Antibody Fv variants against a bacterial ParE-like toxin domain-containing protein

The target was a bacterial ParE-like toxin domain-containing protein, with the sequence: MKIRRSASFFKDYKNLPAQIQIRADKQLLSLVENPKHPSLRIKKLRGTDIFEIRVTQGYRLTFKIEKEFLILRRIGTHDLLKQEGRR

The starting Fv, numbered sequentially along each chain, was: VH: EVQLVESGAEVKKPGSSVKVSCKASGDTRSYYVLSWVRQAPGQGLEWMGGIYSKNGYINYAQKFQGRVTITADESTSTAYMELSSLRSEDTAVYYCARRPLLFLLNPEELKISEVWGQGTTVTVSS VL: QSALTQPASVSGSLGQSVTISCTGSSSYIGDSNIVSWYQQHPGKAPNLMIYDSTRASGVSNRFSGSKSGNTASLTISGLQAEDEADYYCSSESETTPPVFGGGTKLTVL

Structure prediction before any mutation:
Amino acid sequence: MKIRRSASFFKDYKNLPAQIQIRADKQLLSLVENPKHPSLRIKKLRGTDIFEIRVTQGYRLTFKIEKEFLILRRIGTHDLLKQEGRR
Amino acid sequence: EVQLVESGAEVKKPGSSVKVSCKASGDTRSYYVLSWVRQAPGQGLEWMGGIYSKNGYINYAQKFQGRVTITADESTSTAYMELSSLRSEDTAVYYCARRPLLFLLNPEELKISEVWGQGTTVTVSS
Amino acid sequence: QSALTQPASVSGSLGQSVTISCTGSSSYIGDSNIVSWYQQHPGKAPNLMIYDSTRASGVSNRFSGSKSGNTASLTISGLQAEDEADYYCSSESETTPPVFGGGTKLTVL
Repeated sequence: MKIRRSASFFKDYKNLPAQIQIRADKQLLSLVENPKHPSLRIKKLRGTDIFEIRVTQGYRLTFKIEKEFLILRRIGTHDLLKQEGRR
Repeated sequence: EVQLVESGAEVKKPGSSVKVSCKASGDTRSYYVLSWVRQAPGQGLEWMGGIYSKNGYINYAQKFQGRVTITADESTSTAYMELSSLRSEDTAVYYCARRPLLFLLNPEELKISEVWGQGTTVTVSS
Repeated sequence: QSALTQPASVSGSLGQSVTISCTGSSSYIGDSNIVSWYQQHPGKAPNLMIYDSTRASGVSNRFSGSKSGNTASLTISGLQAEDEADYYCSSESETTPPVFGGGTKLTVL
């Protein structure tokens, strides 16, 4: 499965603290290689086709799957991503 | 492929400073984290600090806080590590190492790699 | 000395498997920590072998890393003479900057 990033994700990622960028890279490597890795804490947001993984205690990452692509949507603090998945 | 070439060996007196350079060649447009790691004779590896190329964020090991300064010059693709107030226990080989930040690059190239310089021997003696 | 503990040395015969351990507190070896493994031949720079559980680019599948409880392990199968080297674990997290273990000398018999 190939990863693509949205423009929103690219902007979110660029603005992250450096340690969070490193952790995000590791989590996405894990997601591609072993999506059942327990540190990911993957969940599907209720009523959507959007998935969430844990980056750190306070940071989350969202994505969706379209055909052969995993589309990265947003990354940020848990509070900033509260609106992700309303629908 | 990226290659890292460090500056040459140095002999220093106690109390002085040393500044080691690490020049990248090859694909230098990458976003990366560059770390400095040292190894005293017969000893293990010791992380000193690192710098993020994109935003210039710097993190230092607590042991070296206040004595180490890490900088980078993007125009020459060169990073620097300066260690001040040198002591005999600072005698070591000093390495730079570089790992790309995957999601500022092409996310379809999710392969982890890390390139190391050849090491710079710094000898501190009176 | 080190927040990460490795045995000083291990040995194995050609063609056999060996496992090198790296033990630390939950602050250093836990779910949120990235544990890496490095190989270093004498006089050479270290070489990244394993990043968390992912083999670095170009690294043989004879090398594998795992983590369980407060112990990370590097397993090398089908030992070859060139595997004789020093091996270091390292750990980092959001709250813990990188730290190396003391290193393990692997001797291939």

All structures and binding changes were computed from models of the interface, not measured.

The first candidate combined heavy-chain F103L and P107V in CDR-H3. F103 had contacted target Y13, D25 and L28 and made a backbone hydrogen bond to R5, while P107 had rested on target I3 and R5. Predicted affinity increased greatly, and this became the running best. L103 kept those contacts and added target F9 and A24. V107 formed a backbone hydrogen bond to target R5, and heavy-chain E108 paired with the backbone of target I3. Less bulk at 103 and a backbone NH at 107, which proline lacks, may both have helped.

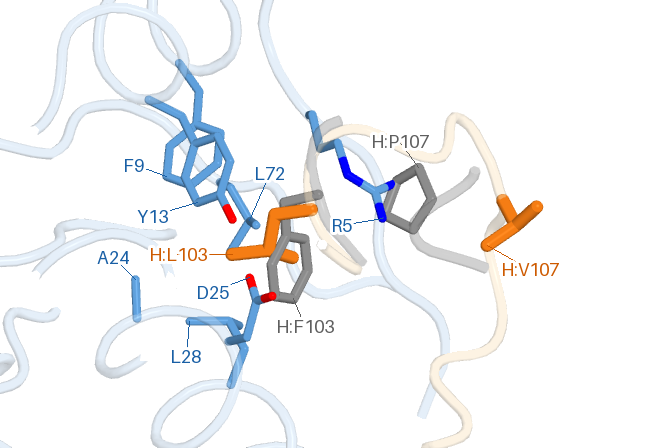
Heavy-chain F103L and P107V, old side chains in gray and new in orange, with target residues including R5, F9, Y13 and L28 in blue. Each close-up shows one of several predicted models, with close polar atoms joined by dashes; the text counts only contacts that most of the models share.

The next paired heavy-chain K54I in CDR-H2, where lysine had hydrogen-bonded to the backbone of target K14, with heavy-chain L103I beside target F9 and Y13. Computed binding went down. I103 kept leucine's contacts, while I54 touched target Y13 and K14 without the hydrogen bond. Bonds from CDR-H3 to target R4 and R5 also disappeared, so lost polar contacts may have been responsible.

Before that pair was scored, the same running best had received heavy-chain L102R in CDR-H3 and light-chain E94N in CDR-L3. L102 had lain against target D25 and L29, and E94 against target I20. Predicted affinity decreased sharply. The complex could not be modelled reliably, leaving the new contacts unknown, but arginine may have been a poor partner for the nonpolar L29.

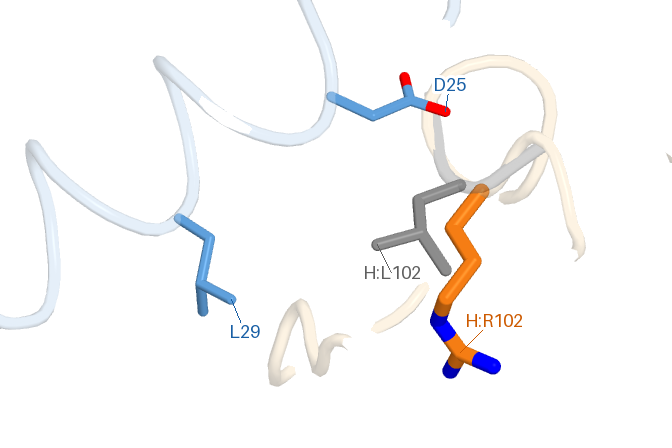
Heavy-chain L102R with target D25 and L29.

Neither pair was carried forward, so the running best retained heavy-chain K54, L102 and L103 and light-chain E94.

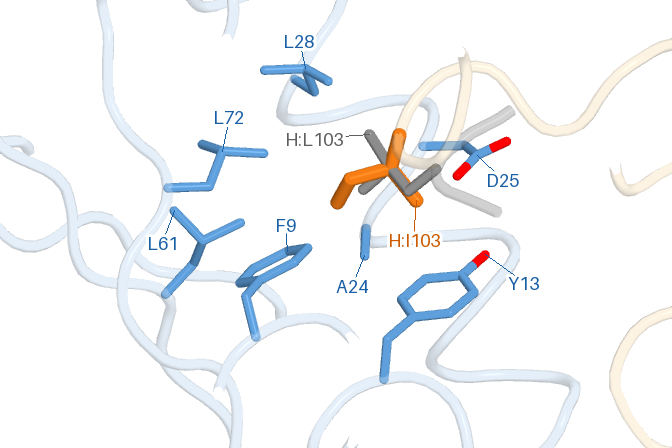
Heavy-chain L103I with target F9, Y13, A24, D25 and L28.

Heavy-chain L103A, tested alone, shortened a side chain that had touched target F9, Y13, A24, D25 and L28. Computed binding went up, and the mutation was kept. Alanine packed against only F9 and Y13 but preserved the backbone hydrogen bonds to target R5 and D25. A small residue probably let the loop settle with less crowding.

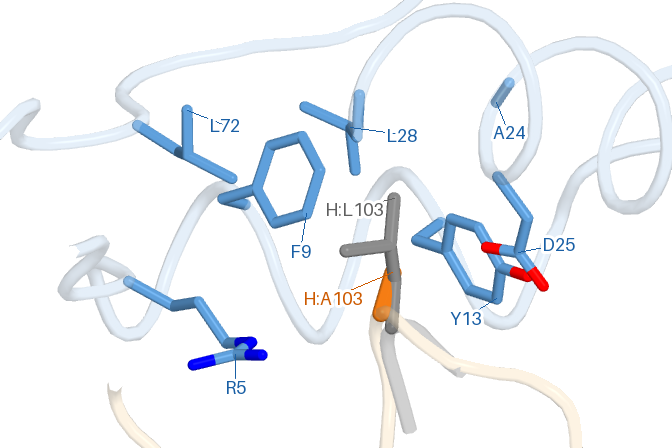
Heavy-chain L103A with target R5, F9, Y13, D25 and L28.

Heavy-chain Y52F in CDR-H2 and V107T came next, with light-chain S32D in CDR-L1. Y52 had contacted target A18 and I22, V107 had bonded to target R5, and S32 had only grazed target R23. Predicted affinity increased, making this the running best. F52 and T107 kept the earlier contacts, while D32 formed salt bridges with target R23 and R54. Charge pairing was a plausible cause, although no mutation was isolated.

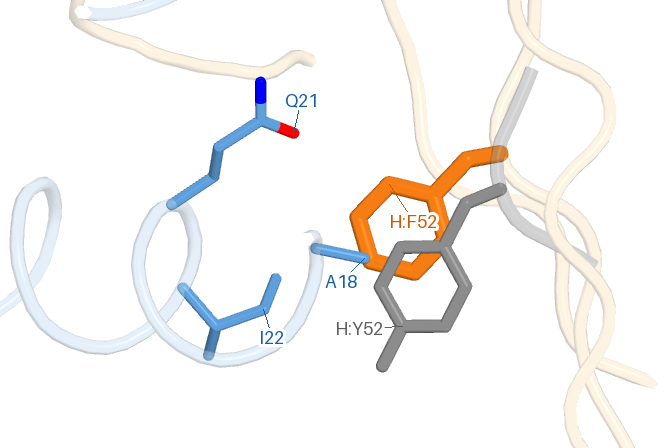
Heavy-chain Y52F with target A18, Q21 and I22.

Another candidate joined heavy-chain A103L to light-chain N33W in CDR-L1 and E94L. A103 had touched target F9 and Y13, N33 had brushed target R23, and E94 had met target Q19 and I20. The set was expected to reduce affinity. L103 regained its wider contacts, W33 stayed peripheral and L94 added target T56, but heavy-chain L110 lost target V32. Renewed crowding at 103 was a likely contributor.

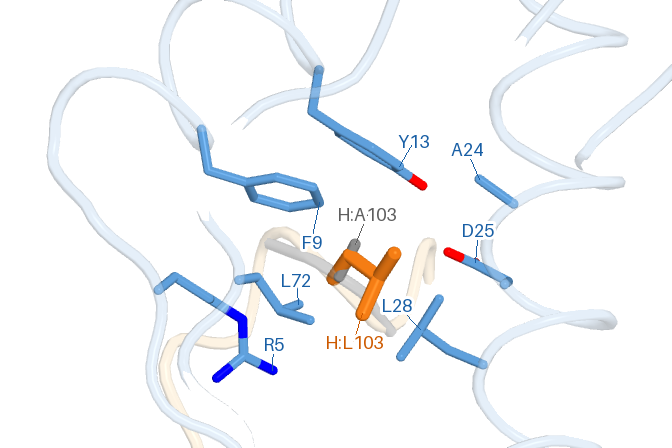
Heavy-chain A103L with target F9, Y13, A24, D25 and L28.

Light-chain D32E lengthened the acidic residue that had bridged target R23 and R54. Computed binding was essentially unchanged, and D32 stayed. Glutamate paired only with R54, suggesting that an acid here did not need to engage both arginines.

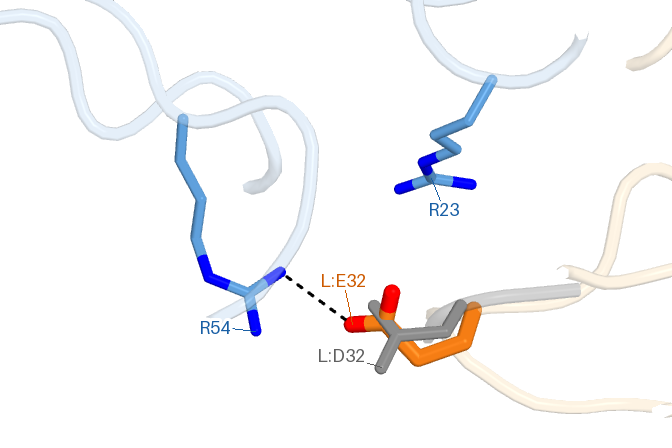
Light-chain D32E with target R23 and R54.

Heavy-chain A103K and E108I in CDR-H3 were combined with light-chain framework Y51F. A103 had faced target F9 and Y13, E108 had touched target K2 and F69 and formed a salt bridge with R4, and Y51 had rested on target K26 and L29. Predicted affinity fell steeply. K103 made no stable contact, I108 kept its backbone bond to target I3 but lost the salt bridge, and F51 retained tyrosine's contacts. A charge at a nonpolar site and the lost ion pair could both have been costly.

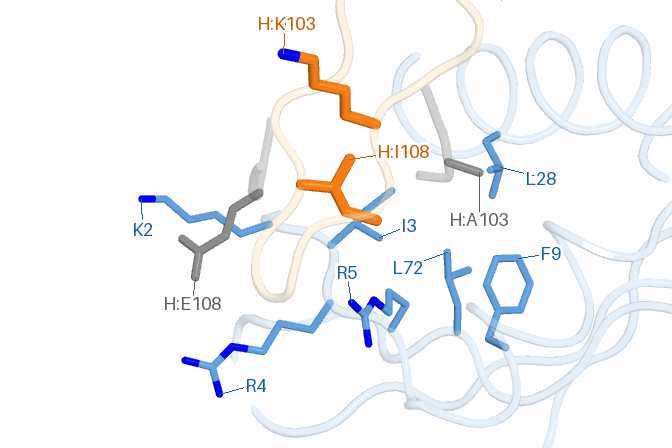
Heavy-chain E108I and A103K with target K2, I3, R4, R5 and F9.

Heavy-chain Y31D in CDR-H1 accompanied heavy-chain A103I. Y31 had packed against and hydrogen-bonded to target K14, and A103 had made backbone bonds to target R5 and D25. Computed binding went down. D31 found no lasting partner despite its complementary charge. I103 reached target L28 but lost the D25 bond, and heavy-chain L102 and L105 lost their bonds to target R5, suggesting that the branched residue disturbed the loop.

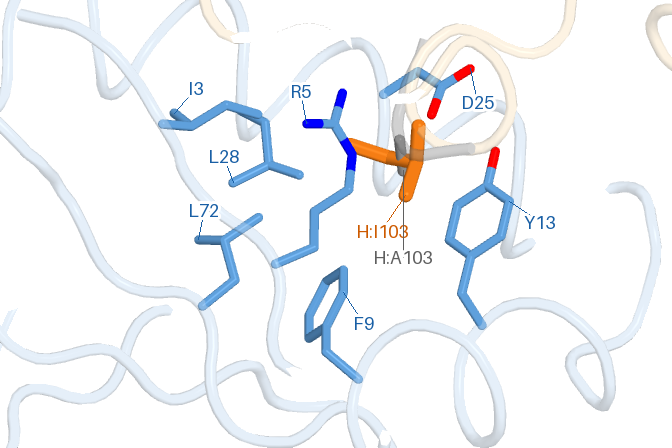
Heavy-chain A103I with target R5, F9, Y13, D25 and L28.

Heavy-chain Y57L in CDR-H2 and L110F in CDR-H3 followed. Y57 had contacted target A18 and hydrogen-bonded to Q19, while L110 had sat against target I3, L28 and V32. Predicted affinity decreased. L57 scarcely reached A18 and lost Q19, and F110 exchanged V32 for target D25 and L29. Either the missing tyrosine contacts or the altered packing could have accounted for the decline.

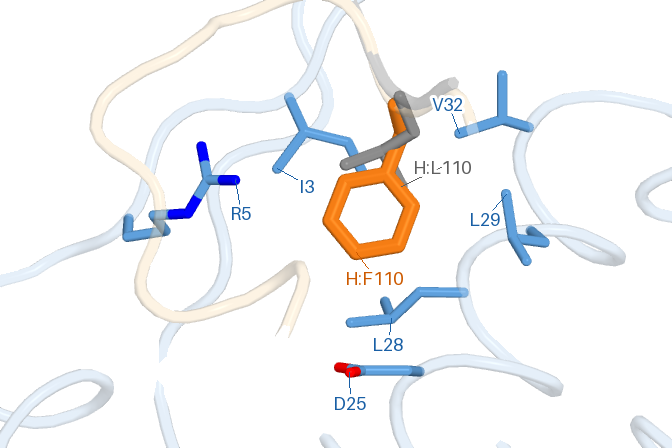
Heavy-chain L110F with target I3, D25, L28, L29 and V32.

Heavy-chain L105Q and T107E changed two CDR-H3 residues that had made backbone hydrogen bonds to target R5. Predicted affinity stayed about level, and the running best was retained. Both bonds persisted, as was reasonable for contacts that did not rely on these side chains.

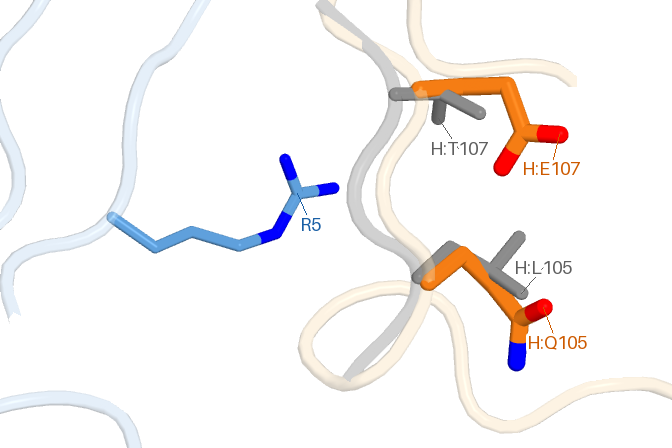
Heavy-chain L105Q and T107E with target R5.

The next candidate carried heavy-chain Y31W with the CDR-H3 mutations L104Y and E109M. Y31 had bonded to target K14, L104 had contacted target F10, Y13 and K14, and E109 had lightly touched target K2. Together they were expected to reduce affinity. W31 stayed against K14 without the hydrogen bond, Y104 kept the same partners, and M109 packed against K2. The lost bond or added bulk may have mattered.

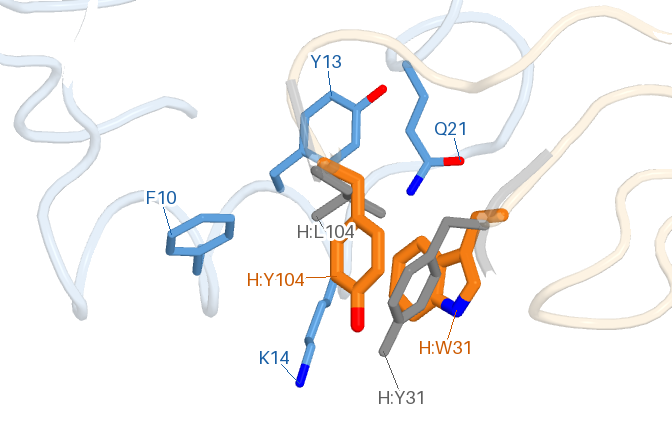
Heavy-chain L104Y and Y31W with target F10, Y13, K14 and Q21.

Heavy-chain L102D and L110N were tested with light-chain D32E. The leucines had together covered target I3, D25, L28, L29 and V32, and D32 had paired with target R23 and R54. Computed binding dropped markedly. D102 left L29 and formed a salt bridge with target R5, N110 kept V32 and bonded to the backbone of target M1, and E32 held only R54. Heavy-chain A103 lost target R5, F9 and Y13. Polar replacements for the leucines probably rearranged the loop, since D32E alone had been neutral.

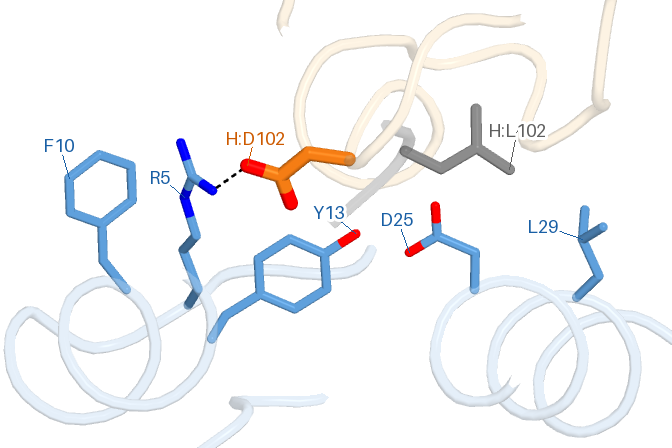
Heavy-chain L102D with target R5, Y13, D25 and L29.

Light-chain D31Q and D32E in CDR-L1 were combined with light-chain E94N. D31 had skimmed target R23, D32 had bridged target R23 and R54, and E94 had touched target Q19 and I20. Computed binding changed little, and nothing was carried forward. Q31 remained marginal, E32 made both salt bridges, and N94 kept only Q19. This tolerance of E94N pointed to heavy-chain L102R as the likelier cause of the earlier steep loss.

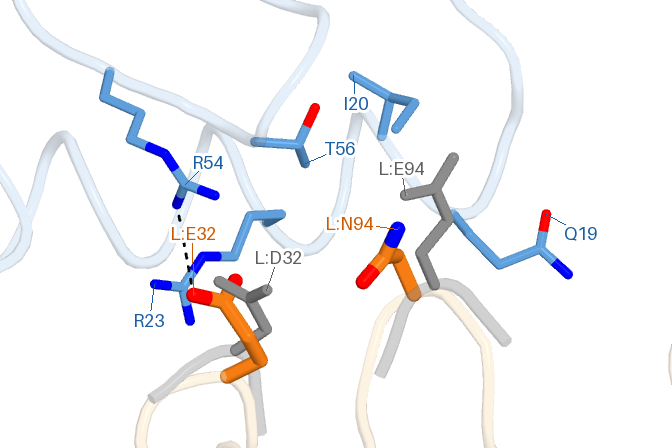
Light-chain E94N and D32E with target Q19, I20, R23 and R54.

Heavy-chain A103L was paired with light-chain S53T in CDR-L2. A103 had packed against target F9 and Y13, while S53 had hardly reached target E33. Predicted affinity decreased. T53 hydrogen-bonded to target H37 and L103 added target A24, D25 and L28, yet heavy-chain L110 again lost target V32. This was consistent with leucine crowding the loop despite its extra contacts.

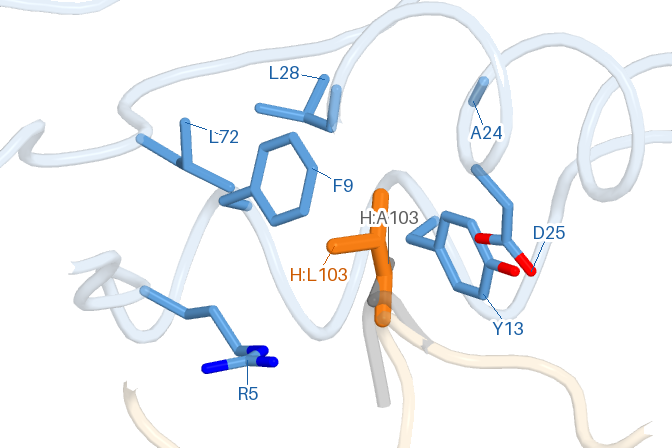
Heavy-chain A103L with target R5, F9, Y13, A24 and L28.

Heavy-chain N106D altered a CDR-H3 residue that had only a glancing contact with target R5. Computed binding held steady, and the mutation was not kept. Aspartate remained just as peripheral, apparently too poorly placed to form a salt bridge.

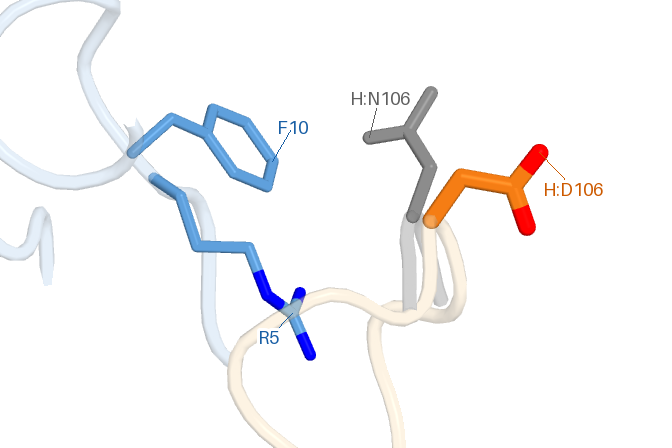
Heavy-chain N106D with target R5 and F10.

The best design overall carried heavy-chain Y52F, F103A and P107T and light-chain S32D, which together were expected to enhance affinity greatly over the start. Its interface was predicted with confidence, and its sequence was: VH: EVQLVESGAEVKKPGSSVKVSCKASGDTRSYYVLSWVRQAPGQGLEWMGGIFSKNGYINYAQKFQGRVTITADESTSTAYMELSSLRSEDTAVYYCARRPLLALLNTEELKISEVWGQGTTVTVSS VL: QSALTQPASVSGSLGQSVTISCTGSSSYIGDDNIVSWYQQHPGKAPNLMIYDSTRASGVSNRFSGSKSGNTASLTISGLQAEDEADYYCSSESETTPPVFGGGTKLTVL

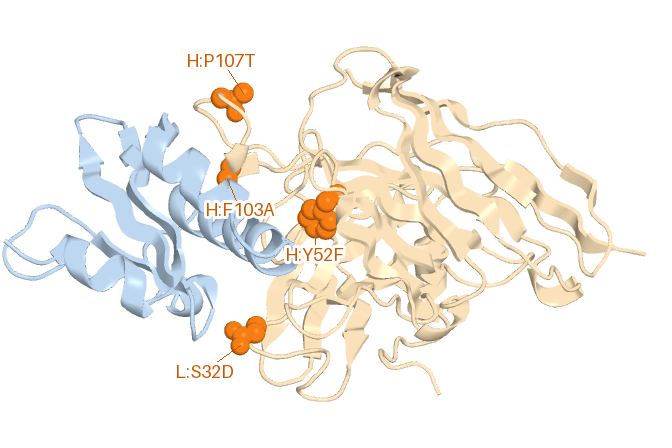
The final complex, with the target in pale blue, the binder in pale orange and side chains differing from the start as orange spheres.

The predictions favored an interface carried by CDR-H3, with backbone hydrogen bonds to target I3, R5 and D25. Among heavy-chain positions, they favored alanine at 103, leucines at 102, 104 and 110 against nonpolar target surfaces, a non-proline residue at 107, and glutamate at 108 beside target R4. Heavy-chain tyrosines 31 and 57 supplied hydrogen bonds to target K14 and Q19, and an acid at light-chain 32 suited target R23 and R54. Apart from alanine over leucine at 103, these preferences rested on combined mutations. Heavy-chain 105 to 107 tolerated polar substitutions. The changes to avoid, by these predictions, were bulk or charge at heavy-chain 103, polar replacements for its flanking leucines at 102 and 110, and loss of the hydrogen-bonding tyrosines.